# Side-chain edits at the interface of a minibinder with RadC

The surface covered by the binder was a largely helical face of the DNA repair protein RadC from Alphaproteobacteria, where leucine, valine and methionine side chains lay among charged and polar ones. The target sequence, which may represent one domain of the protein, was: MELSDVAPDRAWDLASPGSACALRDGSVLVELLRSFGSDATIWARKLAERFGSTAGVLAATPAALERVLGAGNPAIRHIFMVRHVMLHVLRAEAAKAPVLGTSEGLIDYLFADMAYLPVERLRVLFLNSKNRLLSDELVSDGSVNEAPFYPREIMRRALEVGATALILAHNHPSGDPQPSDADIRATRRVAEAGRALDIRLHDHVIVARSGWSSLRMLGLI

The starting design was a minibinder of 91 residues: MAGDDRMTRILAKVLLALLRELLPPSDARDEIIEAFERHYRENGDAGRPEALHAISILAAAAASGRRSRSRFRRYLRFFRRNFPGLRLDFR

Backbone model:
């Protein structure tokens, strides 16, 4: 590397072999918090002990983060901003092409959104006739005990946004993406309602820490 | 383990997408982004924390000197030397 390449960009200081070696021994959490200097290592260790992984930290509630780091800790807002930016980018990437239940872009988005959540979150993706994303709507964030996919509400929203197709998505906090009998029955009820309105159910995707499943690929719809 | 590996790849994907948005189009930009994208296509989870760290260094470099520089080929050579597990190659 030439010295002239370093002078305007300080970036080479960050790219030095010493910096690279130090970070190879660190965790992803330390990297995410690096702007906090020496506190980054301390806070990352506390977070790793409590949440077990970077994914768990990004999925944590404000209250859970405060319990670990203390109220008002600036890393809390930073973690939420990282999560917000991540989900924004992933949704935009998933929407660049026609949406399929098993496309890598959609799976990455759904995984980042809900695979590590401690409660079930349900989403519906509404699509036009070219399978382009019209809207991505939260049906449940786990704030109630009962949050099934209600066909009447889903069809009402589909008609309001002009959707001709949809994909259902949710997570299993257990870590096992296999559909339950209740999942299968609820999916079939939505498919039946859509058939009457010429709105196709393309898939139901279940994400979890260990992986994901597609009810269409499993032959269950 | 597998879930952490996927999240690390997802974070790398997000950073590369942001680099594409933040940097002016150039052959050098496209070559280095493609090299990292190819790395993940061919290796999956290999070098996961190291790859994320290398991409974050590129992002910091881009933020400090973004408009003026067709120097990403030098960054690729630097990354090959200092992060050999990544196997970053030109097309």
């Amino acid at each position: 590397m030439e010295l002239s390449d370093v002078a305007p960009d300080r970036a080479w200081d960050l790219a030095s072999p010493g910096s690279a070696c130090a970070l190879r021994d660190g965790s992803v959490l330390v990297e995410l918090l690096r702007s906090f200097g020496s506190d980054a290592t301390i806070w990352a260790r506390k977070l790793a002990e409590r949440f077990g992984s970077t994914a768990g930290v990004l999925a944590a509630t404000p209250a859970a983060l405060e319990r670990v780091l203390g109220a008002g800790n600036p890393a809390i807002r930073h973690i939420f901003m990282v999560r917000h930016v991540m989900l924004h980018v992933l949704r935009a990437e998933a929407a660049k092409a026609p949406v399929l239940g098993t496309s890598e872009g959609l799976i990455d988005y759904l995984f980042a959104d809900m695979a590590y959540l401690p409660v079930e979150r349900l989403r519906v993706l509404f699509l036009n006739s070219k399978n382009r994303l019209l809207s991505d709507e939260l049906v449940s964030d786990g704030s109630v005990n009962e949050a099934p996919f209600y066909p009447r509400e889903i069809m009402r929203r589909a008609l309001e946004v002009g959707a001709t197709a949809l994909i259902l998505a949710h997570n299993h906090p257990s870590g096992d993406p296999q559909p339950s009998d209740a999942d299968i029955r609820a999916t079939r009820r939505v498919a039946e309602a859509g058939r009457a309105l010429d709105i196709r159910l393309h898939d139901h995707v279940i994400v979890a820490r260990s992986g994901w499943s597609s009810l269409r690929m499993l032959g269950l719809i | 383990m597998a879930g952490d590996d996927r999240m690390t790849r997802i974070l790398a994907k997000v950073l590369l997408a942001l680099l594409r948005e933040l940097l002016p189009p150039s052959d050098a930009r496209d070559e280095i982004i493609e090299a990292f994208e190819r790395h993940y296509r061919e290796n999956g989870d290999a070098g996961r924390p190291e790859a994320l760290h290398a991409i974050s260094i590129l992002a910091a470099a881009a933020a400090s000197g973004r408009r003026s520089r067709s120097r990403f080929r030098r960054y690729l050579r630097f990354f090959r030397r200092n992060f050999p597990g990544l196997r970053l190659d030109f097309r």

All structures were predicted, and every statement about binding rests on a computed assessment of those models, not on measurement. Each trial applied one or more edits to the parent, meaning the best design up to that point, and was compared with it. The starting design, which served as the first parent, could not be placed on the target with confidence.

## The binder's helices and the hydrophobic face

Trial 1 combined L52Q, in binder helix 3, with R74A, in helix 4, and the variant was predicted to bind worse. The edits replaced a hydrophobic side chain with a polar amide and removed a positive charge. Neither parent nor variant had a dependable placement, so the decline could not be traced to a contact or assigned to either edit. Both were dropped.

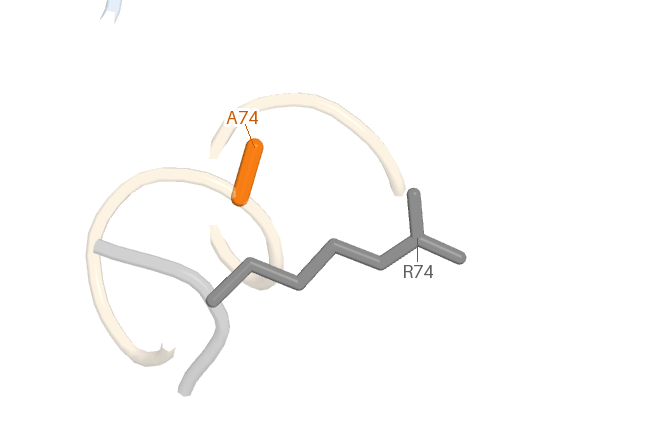
R74A is shown with the old binder laid onto the new pose and no target residue near enough to draw; in the close-ups, the old side chain is gray, the new one orange and target residues blue. These views use one predicted model apiece and draw its polar contacts as dashes; the text follows the consensus of the predictions, so the two can differ.

Trial 2 introduced V14W in binder helix 1, and computed binding went down. Tryptophan is hydrophobic like valine, but its rigid double ring needs far more room. Excess bulk was a possible cause, although the position of the binder remained too uncertain to confirm it. Valine was retained.

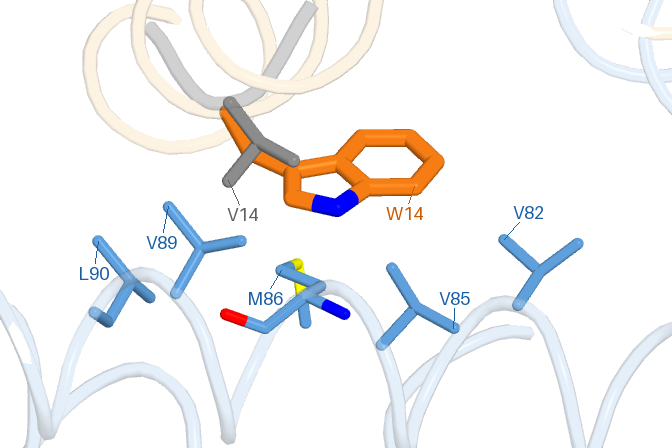
V14W is shown with target residues V82, V85, M86, V89 and L90.

In trial 3, G3A in the binder's N-terminal loop was paired with I55H in helix 3, leaving computed binding about the same. The variant, like its parent, had no well-defined position on RadC. The comparison therefore said little about whether a polar ring could replace isoleucine in a formed interface, and the starting design remained the parent.

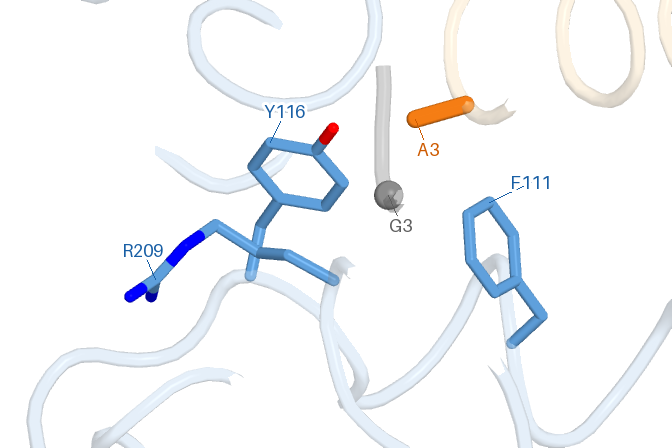
G3A is shown with target residues F111, Y116 and R209.

Trial 4 made the edits A46D and L52M, both in binder helix 3, and the result was predicted to bind better. The binder now took up a credible pose, in which M52 rested against target V28, E31 and L32, while D46 had no consistent contact with the target. Methionine is unbranched and flexible, which may have let it fit this mostly nonpolar patch more readily than leucine. Aspartate near the start of a helix can stabilize that helix, however, so D46 could have contributed indirectly. The effects were not separated, and both edits were carried forward.

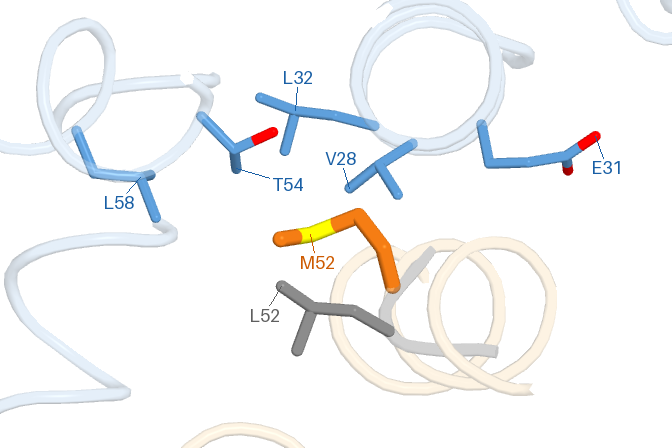
L52M is shown with target residues V28, E31, L32, T54 and L58, with the old binder laid onto the new pose.

## The acidic edge at target D25 and E31, and nearby contacts

Trial 5 tested R48K in binder helix 3, with essentially no change in computed binding. In the parent, R48 formed a salt bridge with target D25 and lay against target V28. Lysine kept the V28 contact but, despite its positive charge, did not keep the salt bridge, and the pose shifted. This suggested that the pairing with D25 contributed little. The edit was not adopted.

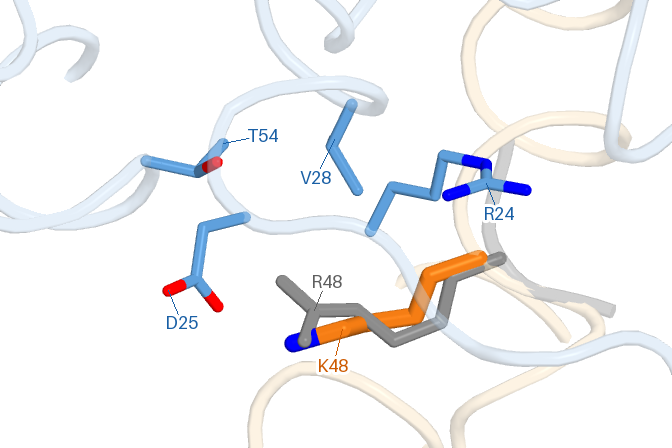
R48K is shown with target residues R24, D25, V28 and T54.

Trial 6 placed R48Q at the same position, and the variant was predicted to bind about as well as the parent. Glutamine also maintained contact with target V28 and gave up the salt bridge with target D25. Because this side chain is neutral, the result implied that position 48 did not need a positive charge. With no gain from the edit, arginine stayed.

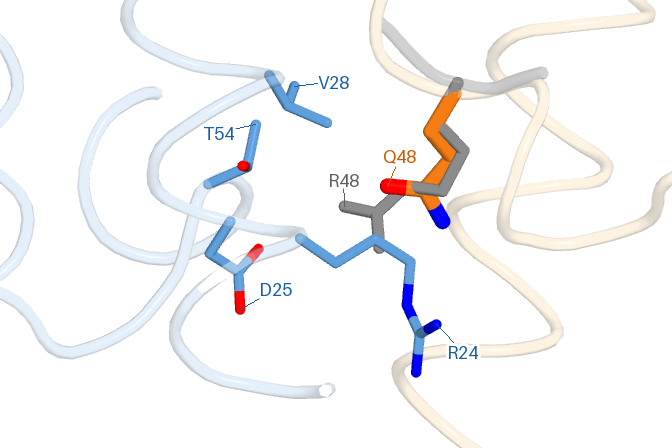
R48Q is shown with target residues R24, D25, V28 and T54.

With P49R in trial 7, computed binding again held level. The proline, early in binder helix 3, had sat against target S27 and V28, whereas the longer arginine reached target L14 and E31. Elsewhere, binder M7 gained contacts with target L58, M86 and A112, while binder R9 lost its packing against target E104 and binder H53 lost its packing against target E31. These gains and losses may have offset one another. The parent was unchanged.

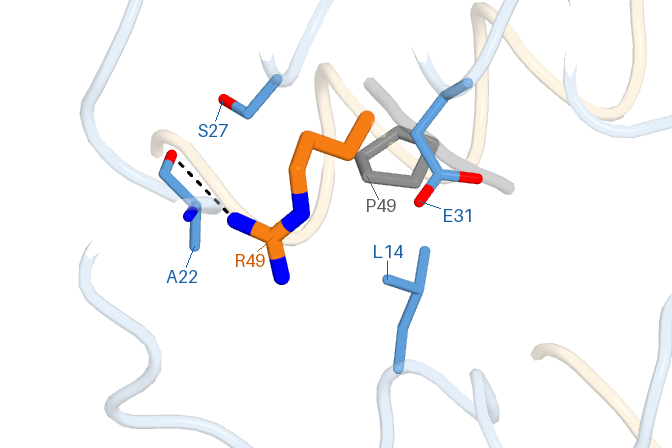
P49R is shown with target residues L14, A22, S27 and E31, with the old binder laid onto the new pose.

Trial 8 joined R9K in binder helix 1 to A59F in helix 3, and computed binding fell sharply. In the parent, R9 packed against target E104 and formed salt bridges with target E104 and D108, while A59 sat against target V82 and V85. The variant could no longer be placed reliably. A phenyl ring may not have fitted where a methyl group already met the target, and lysine may have bridged the carboxylates less well than arginine's broad guanidinium group. Either edit could have been responsible, and neither was kept.

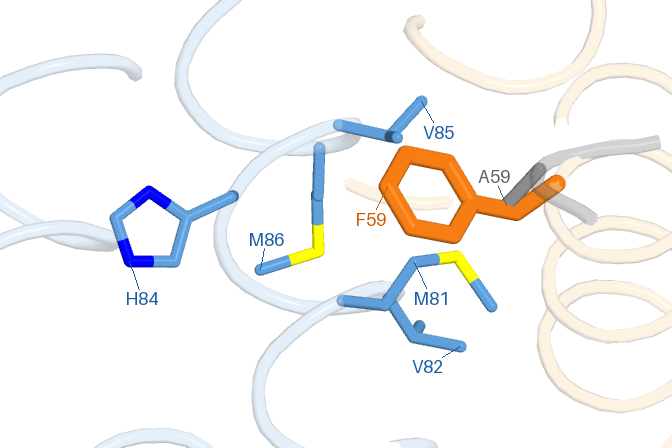
A59F is shown with target residues M81, V82, H84, V85 and M86, with the variant laid onto the earlier design's pose.

Trial 9 introduced H53R in binder helix 3, and computed binding went up. Histidine had hydrogen-bonded to target E31 and packed against target E31 and R34. Arginine still lay along E31 and now formed a salt bridge with it, although the R34 contact disappeared. The pose shifted, and binder A59 gained a contact with target M81. Histidine is mostly uncharged at neutral pH, so a longer, reliably positive side chain plausibly made a better partner for the glutamate, with the adjusted pose perhaps also helping. R53 became part of the parent.

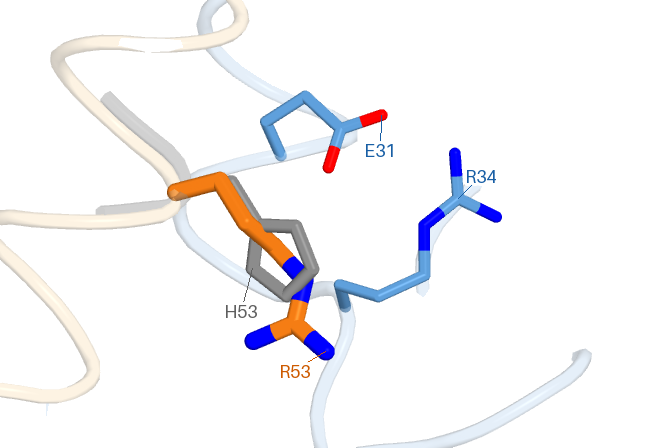
H53R is shown with target residues E31 and R34.

In trial 10, L18F in binder helix 1 accompanied R53K in helix 3, and the variant was predicted to bind far worse. L18 had rested on target V85 and V89, and R53 had supplied the salt bridge with target E31. No trustworthy pose remained after the edits. Both preserved the general character of the side chain, hydrophobic in one case and positive in the other, which suggested that shape or reach mattered at one or both sites. The trial could not show which, and both edits were discarded.

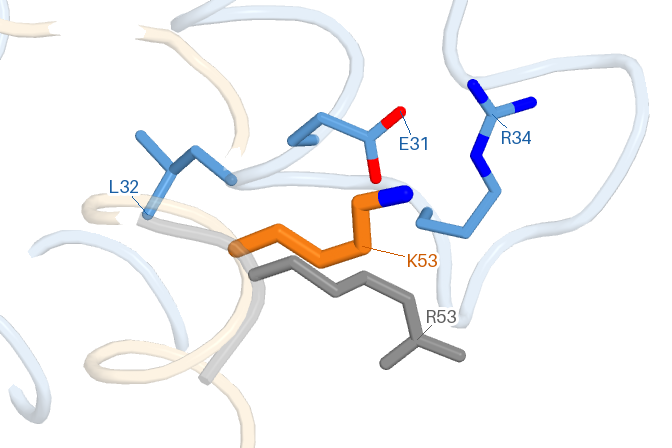
R53K is shown with target residues E31, L32 and R34, with the variant laid onto the earlier design's pose.

## The center of the interface and its flanks

Trial 11 applied I55H on its own, and computed binding dropped steeply. Binder I55 had only grazed target V82 and M86, yet the histidine variant lost its defined placement, so direct contacts alone did not explain the size of the effect. A polar ring may have been poorly suited to these nonpolar surroundings, or may have disturbed the binder's own packing. The same edit had appeared neutral alongside G3A in trial 3, but that parent had no settled pose to lose. Isoleucine was retained.

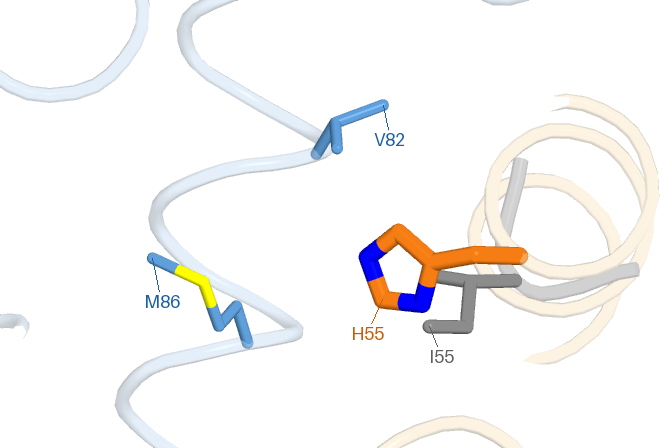
I55H is shown with target residues V82 and M86.

Trial 12 combined I55F and A59L in binder helix 3, giving a design predicted to bind much worse. In the parent, I55 made light contact with target V82 and M86, and A59 nestled against target M81, V82 and V85. The variant's position on the target was unresolved. Both replacements were hydrophobic but larger, making crowding between the helices a reasonable inference. This agreed with the decline of the A59F variant, although position 59 was not edited alone in either case. The parent stayed as it was.

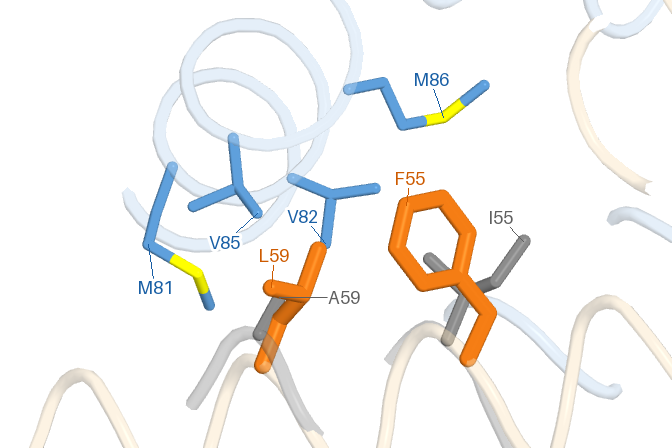
A59L and I55F are shown with target residues M81, V82, V85 and M86, with the variant laid onto the earlier design's pose.

Trial 13 tested G47S, near the start of binder helix 3, and the variant was predicted to bind better. Neither glycine nor serine made a persistent contact with the target, and the only change noted elsewhere was that binder R48 no longer packed against target V28. The contacts thus did not explain the gain. Serine restricts the backbone more than glycine and might have steadied this end of the helix. S47 was carried forward.

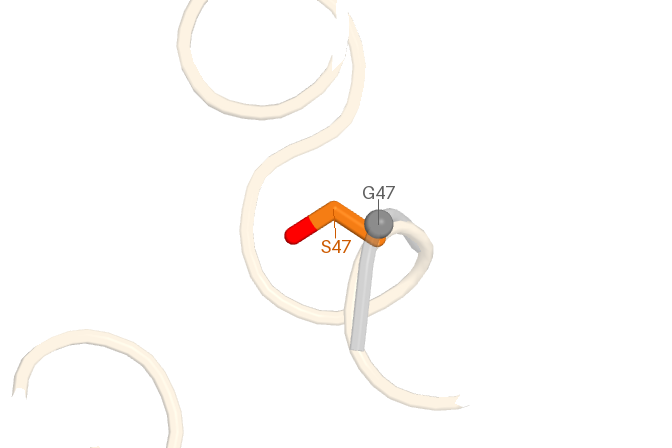
G47S is shown with no target residue close enough to be drawn.

In trial 14, I10L in binder helix 1 was made together with R48F in helix 3, and computed binding went down by a wide margin. I10 had contacted target L90 and D108, but leucine retained only D108. Phenylalanine at position 48 lost the salt bridge with target D25 and merely brushed target V28. The pose shifted and binder A59 left target M81. New contacts from binder A17 to target V89 and E93, and a hydrogen bond from binder E21 to target H88, did not make up the difference.

Since R48K and R48Q had lost the D25 salt bridge without a penalty, that loss was an unlikely explanation. The different branching of leucine or the bulk of phenylalanine could each have unsettled the fit. Neither edit was adopted.

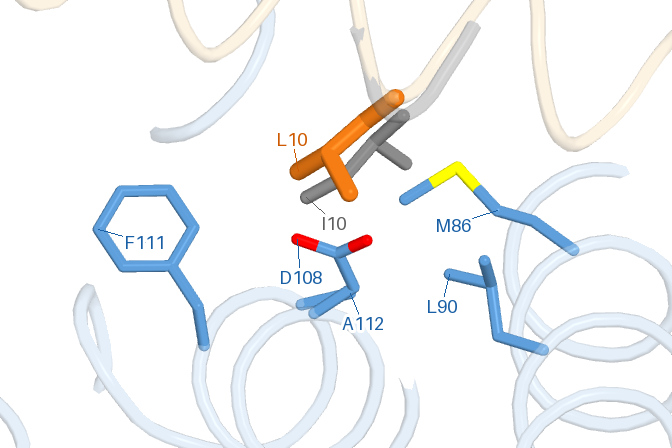
I10L is shown with target residues M86, L90, D108, F111 and A112.

Trial 15 introduced S56Q in binder helix 3, and the design was predicted to bind far worse. Serine had hydrogen-bonded to the backbone of target L32 and to target H78. Glutamine kept a hydrogen bond to H78 and packed against both residues, but lost the backbone bond. The pose shifted, with binder M52 gaining contact with target E31 and binder L11 losing contact with target M86. A short hydroxyl side chain apparently suited this site because it could reach both partners while letting the helix lie close. Serine was retained.

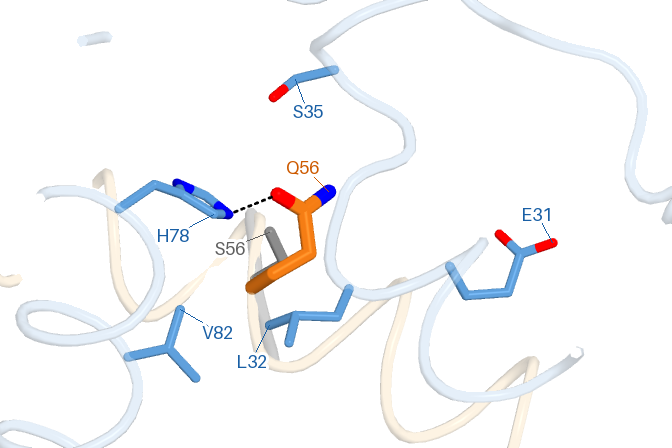
S56Q is shown with target residues E31, L32, S35, H78 and V82.

## The charged margins

Trial 16 tested R6E in binder helix 1, and computed binding declined strongly. Arginine had formed salt bridges with target E104 and D108 and packed against target F111. Glutamate kept only the F111 contact and brought a negative charge toward the acidic patch, where repulsion would be expected. The pose shifted: binder K13 gained a salt bridge with target E104 and binder A17 met target E93, but binder V14 lost target V89. The charge reversal probably accounted for the decline, and the edit was dropped.

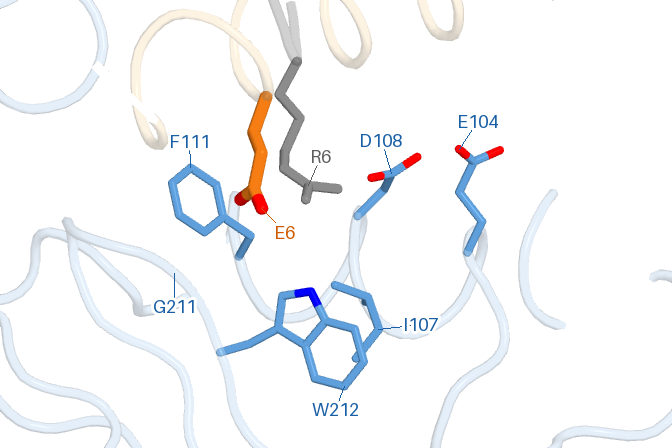
R6E is shown with target residues E104, I107, D108, F111, G211 and W212.

With R48A in trial 17, computed binding was roughly unchanged. Alanine gave up the salt bridge with target D25 and made only faint contact with target V28, while binder D45 gained a contact with target R24. Together with the lysine and glutamine variants, this indicated that neither the charge nor the length of R48 was needed. The parent was kept.

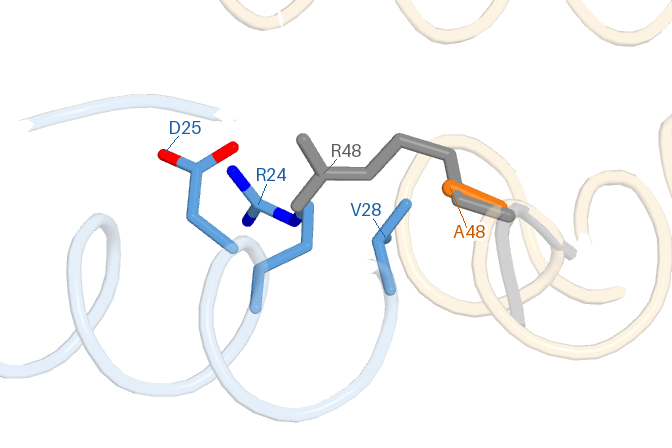
R48A is shown with target residues R24, D25 and V28.

## The resulting interface

The best design overall came from trial 13 and carried A46D, G47S, L52M and H53R. It was predicted to bind far better than the starting design, and its interface was modelled with confidence. Its sequence was: MAGDDRMTRILAKVLLALLRELLPPSDARDEIIEAFERHYRENGDDSRPEAMRAISILAAAAASGRRSRSRFRRYLRFFRRNFPGLRLDFR

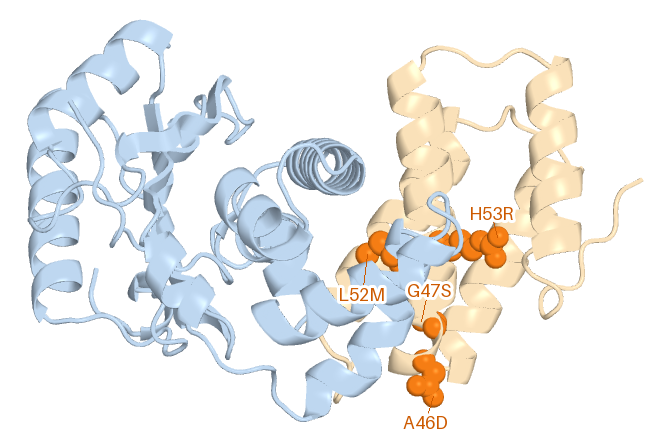
The whole final complex is shown with the target in pale blue, the binder in pale orange and the side chains that differ from the start as orange spheres.

The predictions favored a close-fitting aliphatic center carried by binder helices 1 and 3. Binder I10, L11, V14 and L18 together covered target V85, M86, V89 and L90, and binder M7 met target A55. On helix 3, flexible M52 lay on target V28 and L32, while small A59 and A63 sat against target M81, with A59 also touching V82 and V85. Position 56 was best served by serine, which bonded to target H78 and the backbone of target L32.

Around that center, the models favored positive side chains facing particular acidic residues: binder R6, R9 and K13 at the patch formed by target E104 and D108, and binder R53 at target E31. Position 48 tolerated lysine, glutamine and alanine, so its salt bridge with target D25 appeared optional. Serine was preferred to glycine at position 47 despite making no steady target contact.

The changes most clearly disfavored were a negative charge at binder position 6, histidine at 55 and the longer glutamine at 56. The predictions also argued against added bulk along the hydrophobic face, although this rested on an uncertain pose for position 14 and on paired edits for positions 18, 55 and 59.